The target was galectin from Sitophilus oryzae, or possibly one domain of it.

Target sequence: MSHVSSIPGGLRAGLNVIIRGQVPADTDDRFIIDFQTGDETGDEAAQNIAFHSSLYVNSGLIVRNSKIDGSWGTSDDSYILNVKAGQQFLINIFVKSDVYSVAINNETLYEFAHRVPLAQTDHLHVHANCIVDSVIFKYTETVDTRILNTTTEYSYSNA

Starting minibinder sequence: MTEAMKEFKKEFKKVIKELSDEELKDVIDILFLLIRASIGDKELHQFFIDLFEMASDELDRNKK

Predicted structure:
């Protein structure tokens, strides 16, 4: 089943997005993780996708890209996916100052450099051939003692 | 990307909308081989990735 949600407090450095789910056993298709502007879920509806990741489970291929004002950028790809059909997955997307760093099943697999301002993104969309069990947003502030006035659906911590 | 590649992408987008799911799967399989065969040519590799993603998007839209 697809998942779309707002990102509590918006996309920002220090955010860890934790996605638990599974790939159906009888599939040879991909699933998709998008950090996007707005909550559009129809085909070609989202005009701005800061971080797009297509995960092809049968081949192991992961394709990464962005969409800026309706135009796809330059893709990046590699054969690094470590999840097969019928398997459960734990995905951590660490939003760092310069990159997204993506770990799947506790193995760091790839990074994707920021192409647009982080504040532009306010929704997570996980879709196509997967079953999403839970999504957790964790925020860790490591800069100083200033208390951020935030609301999260799950948990966050100061470091 | 060459002008020929840009024009092909426009026509490809139209053509895949008329294909059956079985035909799309065949196209996707062929594109996967072309992606692998094009590793030595960055521009061509990128072109086939783009087509592969387009066909995969169309197949996803057709699933019910």
């Amino acid at each position: 089943m697809s998942h779309v949600s707002s990102i509590p407090g918006g996309l920002r450095a220090g955010l860890n997005v934790i996605i638990r789910g599974q790939v159906p056993a009888d599939t040879d298709d991909r699933f998709i993780i998008d950090f996007q502007t707005g909550d559009e879920t129809g085909d070609e509806a989202a005009q701005n996708i800061a971080f797009h990741s297509s995960l092809y489970v049968n081949s192991g291929l992961i394709v990464r890209n962005s969409k800026i004002d309706g135009s796809w950028g330059t893709s990046d790809d590699s054969y690094i996916l470590n999840v097969k059909a019928g398997q459960q997955f734990l995905i951590n997307i660490f939003v760092k100052s310069d990159v997204y760093s993506v770990a799947i099943n506790n193995e760091t697999l790839y990074e994707f450099a920021h192409r647009v301002p982080l504040a532009q993104t306010d929704h997570l969309h996980v879709h196509a051939n997967c079953i999403v069990d839970s999504v957790i947003f964790k925020y860790t502030e490591t800069v100083d003692t200033r208390i951020l006035n935030t609301t999260t659906e799950y948990s966050y911590s100061n470091a | 990307m060459t002008e020929a590649m840009k024009e092909f992408k426009k026509e490809f987008k139209k053509v895949i909308k008329e294909l059956s799911d079985e035909e799309l799967k065949d196209v996707i399989d062929i594109l996967f081989l072309l992606i692998r065969a094009s590793i030595g040519d960055k521009e061509l590799h990128q072109f086939f990735i783009d087509l592969f993603e387009m066909a995969s998007d169309e197949l996803d839209r057709n699933k019910k």

All structures and outcomes below were computed, and none has been tested experimentally.

## Trial 1

I49→V, F52→H and D57→E were made together in the binder's third helix. I49 had packed against target V63 and D77, F52 had rested on target Y56 and L61, and D57 had formed a salt bridge with target R30. The variant was predicted to bind far less readily than the starting sequence, which remained the working design. No reliable pose emerged. Weaker hydrophobic packing may have contributed, but the replacements could not be judged separately.

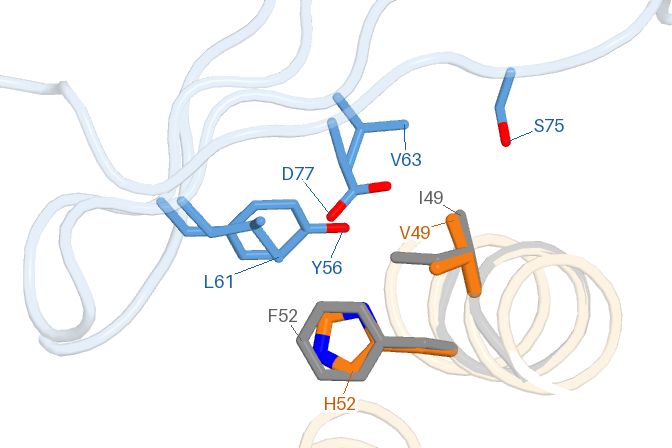
F52→H and I49→V overlaid on the earlier pose near target Y56, L61 and V63, with old side chains gray, new ones orange and target residues blue. Throughout, dashed lines are the polar contacts of just the one model drawn; only those that persist from model to model count as bonds in the text.

## Trial 2

S56→Y replaced a third-helix serine that touched target R30 and Y56 and hydrogen-bonded to the latter. Predicted binding was much weaker than for the working design, and the replacement was dropped. The binder could not be placed with confidence, possibly because a large ring did not fit where serine had.

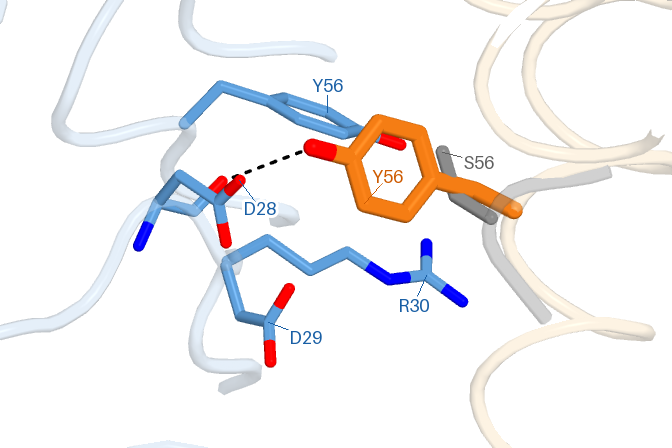
S56→Y beside target D28, D29, R30 and Y56.

## Trial 3

R61→E reversed a charge near the end of the third helix, where arginine had formed a salt bridge with target D43. Modelled engagement fell sharply, so arginine stayed. No dependable pose was found. A glutamate would plausibly be repelled by the acidic target loop carrying D43 and E44.

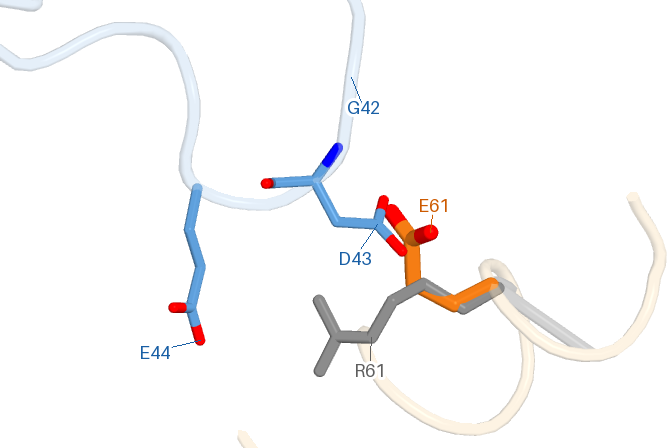
R61→E overlaid on the earlier pose near target G42, D43 and E44.

## Trial 4

S56→G removed the binder side chain that lay against target R30 and hydrogen-bonded to target Y56. This variant was expected to bind far less readily and was set aside. Its position on the target was uncertain. Glycine lacks the hydroxyl and tends to destabilize helices, and either could have mattered.

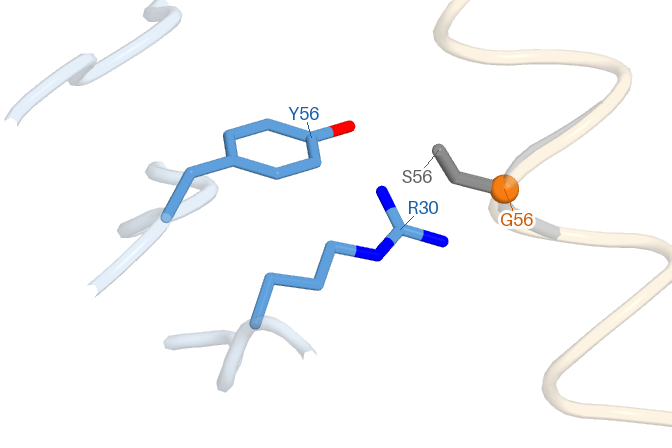
S56→G overlaid on the earlier pose near target R30 and Y56.

## Trial 5

R61→K kept the positive charge of the binder residue paired with target D43. Computed binding was much weaker than for the working design, which was retained. No trustworthy pose resulted. Charge alone was evidently insufficient in this sequence, though the contacts did not reveal why.

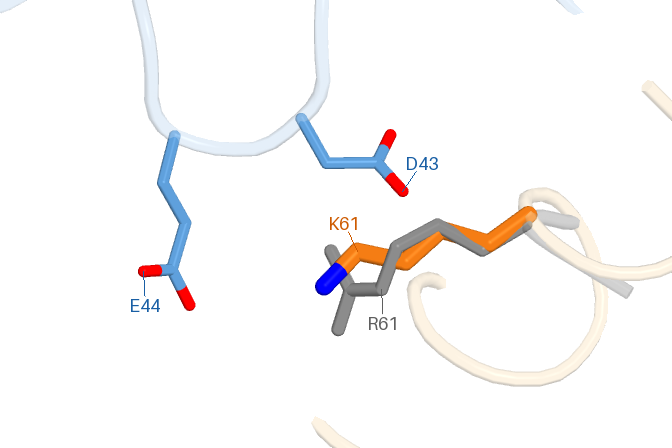
R61→K overlaid on the earlier pose near target D43 and E44.

## Trial 6

E53→D shortened a third-helix residue that formed a salt bridge with target R30, hydrogen-bonded to target H52, S54 and Y56, and packed on target Y56 and V63. Predicted engagement was greatly reduced, and glutamate was kept. The model settled on no clear pose. With one methylene fewer, the carboxylate probably could not reach the polar groups on the target's strands.

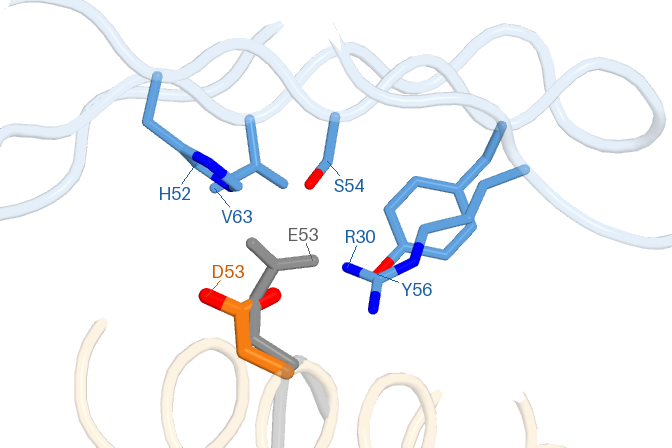
E53→D overlaid on the earlier pose near target R30, H52, S54, Y56 and V63.

## Trial 7

D60→E lengthened another acidic partner of target R30, late in the binder's third helix. The variant was predicted to bind far less readily and was discarded. It had no reliable placement. Since the charge was unchanged, the salt bridge may have depended on exactly where the carboxylate sat.

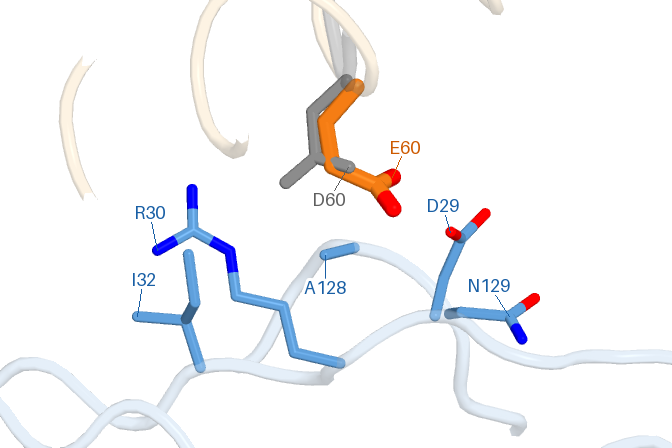
D60→E overlaid on the earlier pose near target D29, R30 and N129.

## Trial 8

F52→H was tested alone, replacing the binder ring that lay on target Y56 and L61. Modelled binding was weaker than for the working design, so phenylalanine remained. The binder adopted a different pose, in which its histidine touched target L61, D77 and Y79 and hydrogen-bonded to the last two. The polar ring apparently favored polar partners over the original hydrophobic patch, and the new bonds did not compensate.

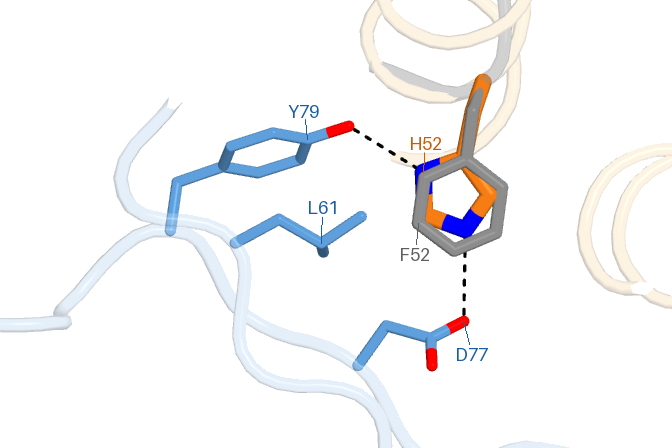
F52→H near target L61, D77 and Y79, with the earlier binder overlaid on the variant's pose.

## Trial 9

S56→E put an acid in place of the binder serine next to target R30 and Y56. Computed engagement dropped steeply, and the replacement was not kept. Despite the nearby arginine, no convincing pose formed. Together with the tyrosine and glycine results, this suggested a need for a small side chain able to hydrogen-bond.

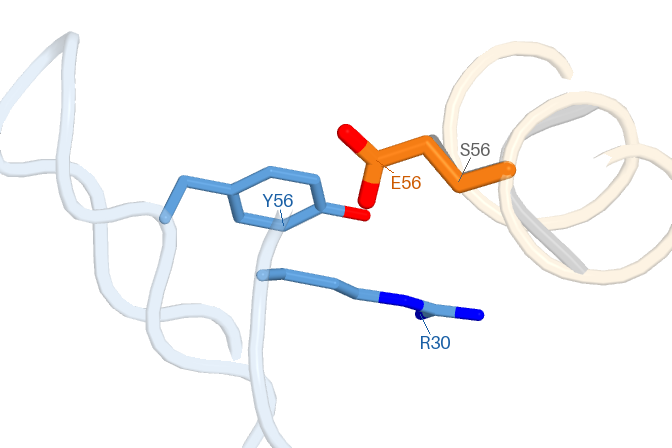
S56→E overlaid on the earlier pose near target R30 and Y56.

## Trial 10

F32→H changed a residue in the binder's second helix that packed against target S59 and Y79. The variant was predicted to bind more readily and became the working design. Histidine still lay against Y79 and now hydrogen-bonded to it, while contact with S59 lapsed. A compact ring with polar nitrogens probably suited the tyrosine hydroxyl better than a purely hydrophobic one.

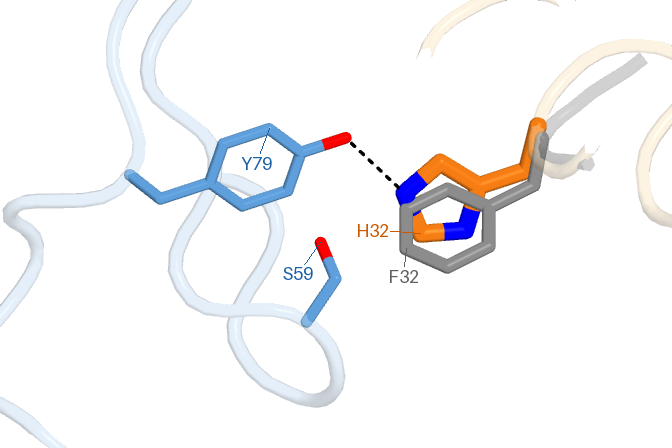
F32→H beside target S59 and Y79.

## Trial 11

I35→H altered a second-helix residue that only grazed target Y79. Expected binding was weaker than for the working design, and isoleucine was retained.

The new histidine packed on target L61 and Y79 and hydrogen-bonded to target D77 and Y79. Binder H32, I49 and F52 gained packing on target Y56, S75 and V63, respectively. However, binder H32 lost its hydrogen bond to target Y79, binder E53 lost its bond to target H52, and binder Q46 no longer packed on target S75. The added contacts seemed to come at the expense of more useful ones.

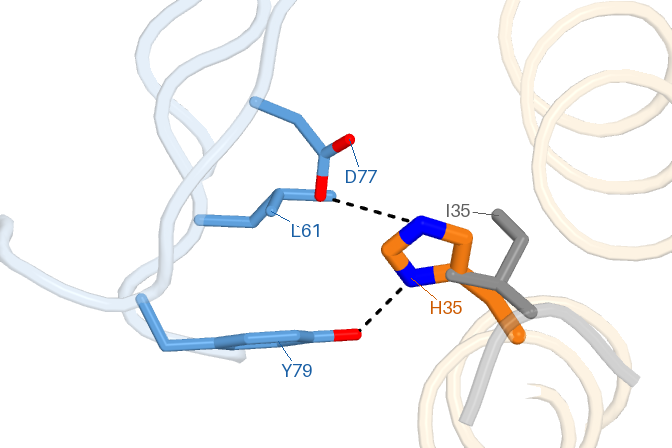
I35→H beside target L61, D77 and Y79.

## Trial 12

D50→T, E58→Q and R61→A removed charged side chains from the binder's third helix. D50 had only brushed target S75. In the working design, neither E58 nor R61 held a persistent target contact, although R61 had done so at the start. Predicted engagement improved, and all three replacements were carried forward.

T50 and Q58 made no lasting contact, and A61 just reached target D43. Meanwhile K13, in the binder's first helix, gained a salt bridge with target E44. That bridge, or the lower negative charge facing a target with acidic loops, may have helped, but no single replacement could be credited.

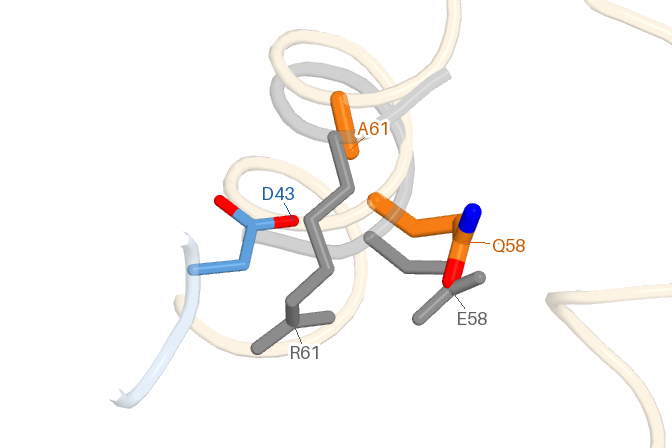
R61→A and E58→Q, shown with target D43.

## Trial 13

H45→Q replaced a histidine early in the binder's third helix that packed against and hydrogen-bonded to target D77. The variant was predicted to bind far less readily and was not pursued. No secure pose was obtained. Glutamine can also donate hydrogen bonds, so the ring's shape or rigidity may have been important.

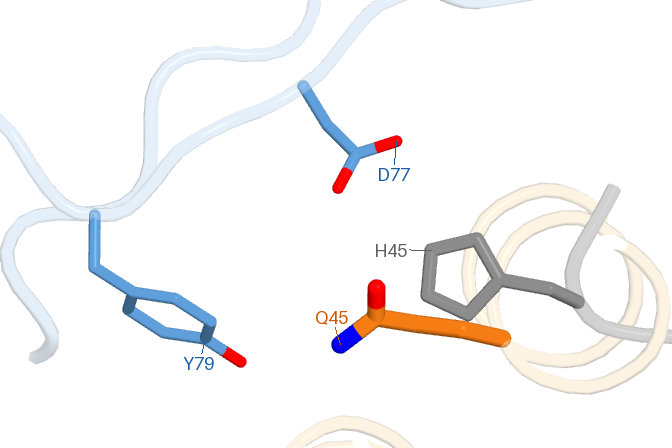
H45→Q beside target D77 and Y79.

## Trial 14

F52→D introduced a short acid where the binder packed on target Y56 and L61. Computed binding was much weaker than for the working design, which stood unchanged. The binding mode was unresolved. Burying a charge against aromatic and aliphatic side chains was probably costly, consistent with the milder penalty for histidine here.

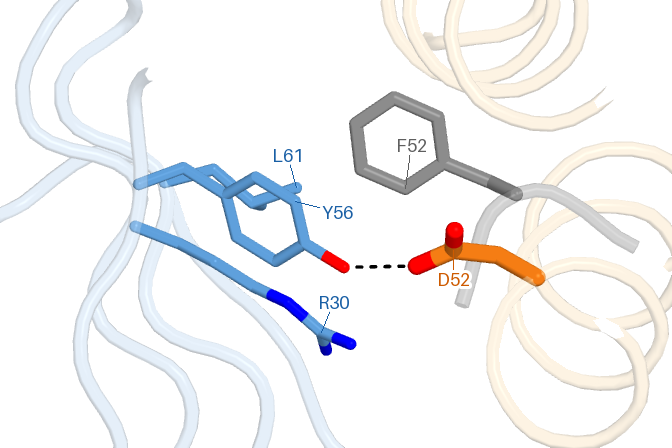
F52→D beside target R30, Y56 and L61.

## Trial 15

H32→W enlarged the second-helix ring that packed on and hydrogen-bonded to target Y79. Modelled engagement was greatly reduced, so histidine stayed. The prediction gave no dependable pose. As both phenylalanine and histidine had been accommodated, tryptophan was probably too bulky.

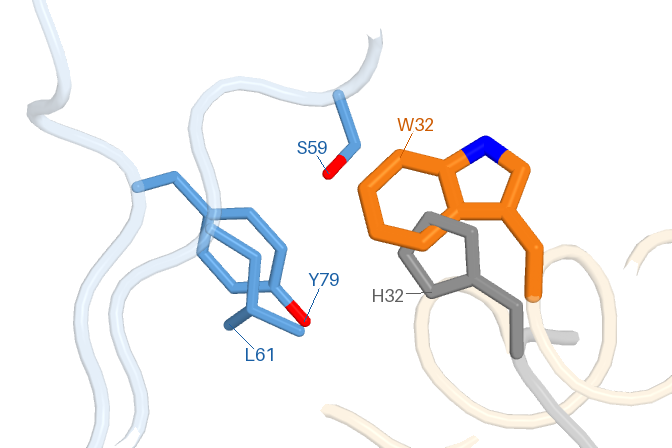
H32→W beside target S59, L61 and Y79.

## Trial 16

D60→N neutralized a binder partner of target R30 while roughly preserving its size. The variant was expected to bind far less readily and was rejected. The pose shifted, and asparagine rested on target D29 with no salt bridge to R30. Further along the helix, binder Q46 lost its packing and hydrogen bonds with target S75. Taken with the glutamate result, this suggested that both charge and length mattered at position 60.

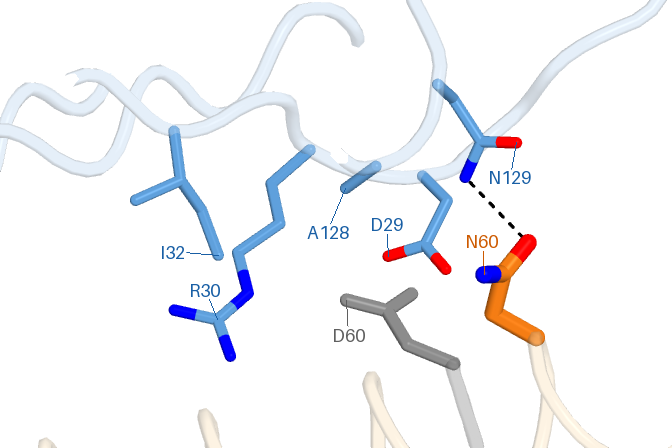
D60→N beside target D29, R30 and N129.

## Trial 17

A61→N placed a neutral polar side chain where the binder made only marginal contact with target D43. Predicted binding was about as strong as for the working design, which kept alanine. Asparagine packed against D43 without evident benefit. The position thus appeared more tolerant here than in the starting sequence, where arginine had held a salt bridge.

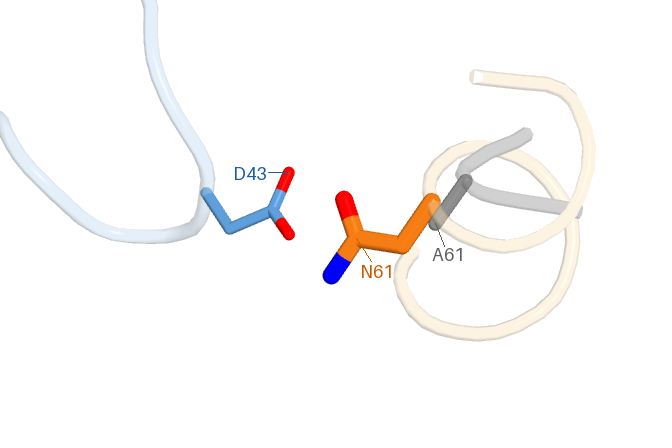
A61→N beside target D43.

## Trial 18

F52→L substituted an aliphatic side chain for the binder ring on target Y56 and L61. Computed engagement improved, and the replacement was adopted.

Leucine packed on Y56 but no longer on L61. Binder K25 gained contact with target D28, and binder S56 gained a hydrogen bond to target D29. Binder H32 gave up its packing and hydrogen bond with target Y79 and lay against target Y56 instead. A smaller, still hydrophobic residue may have let the helices settle closer to the target's D28–R30 loop.

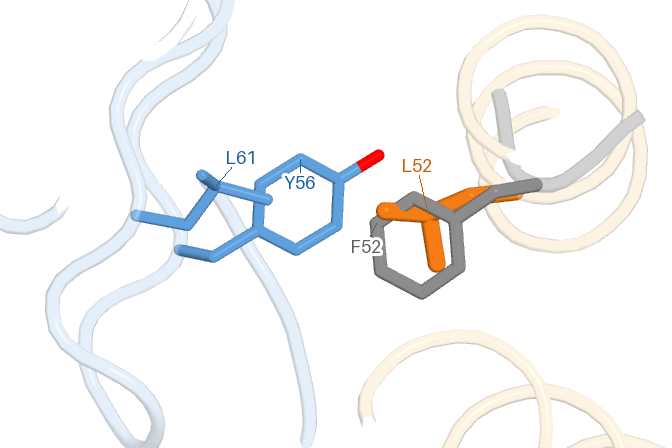
F52→L beside target Y56 and L61.

## Final design

The best design came from trial 18 and carried F32→H, D50→T, F52→L, E58→Q and R61→A. Its interface was modelled with confidence, and it was predicted to bind far better than the starting sequence.

Final sequence: MTEAMKEFKKEFKKVIKELSDEELKDVIDILHLLIRASIGDKELHQFFITLLEMASDQLDANKK

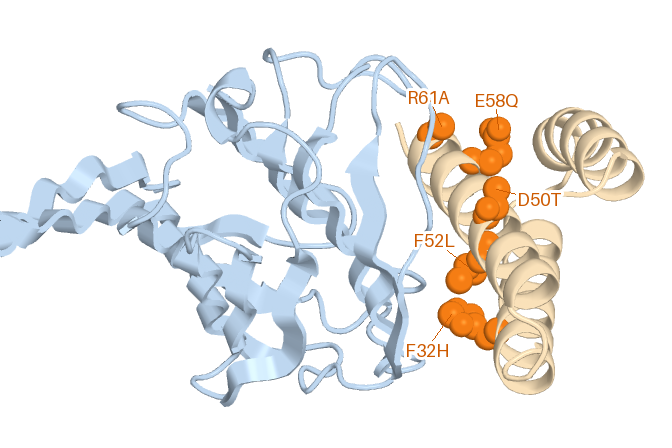
The final complex, with the target pale blue, the binder pale orange and side chains that differ from the start as orange spheres.

## What the predictions favored

The binder's third helix carried most of the interface. The predictions favored glutamate at 53, long enough to reach target H52, S54 and Y56 while pairing with target R30. Binder D57 and D60 also paired with R30, and position 60 accepted neither a longer acid nor an amide. Position 56 favored a small hydroxyl-bearing residue beside target D29 and Y56, and position 45 favored histidine against target D77. Binder Q46 hydrogen-bonded to target S75, and binder I49 covered target V63, but Q46, I49 and D57 were never varied alone.

Position 52 called for a hydrophobic side chain against target Y56, with leucine preferred to phenylalanine. In the second helix, histidine did best at 32, although its final contacts were with target Y56 and S59, so its earlier hydrogen bond appeared dispensable. Binder R36 packed on target Y79. At the edges, lysines met the target's acidic loops: binder K13 paired with target E44, and binder K25 and K63 with target D28. Uncharged residues at 50, 58 and 61 were favored as a set.

The predictions disfavored polar residues at 52, tryptophan at 32, histidine at 35, larger side chains or glycine at 56, and, in the starting sequence, glutamate or lysine at 61. Even conservative replacements were costly around target R30 and D77, and added hydrogen bonds did not help when they came with a different pose or the loss of central contacts.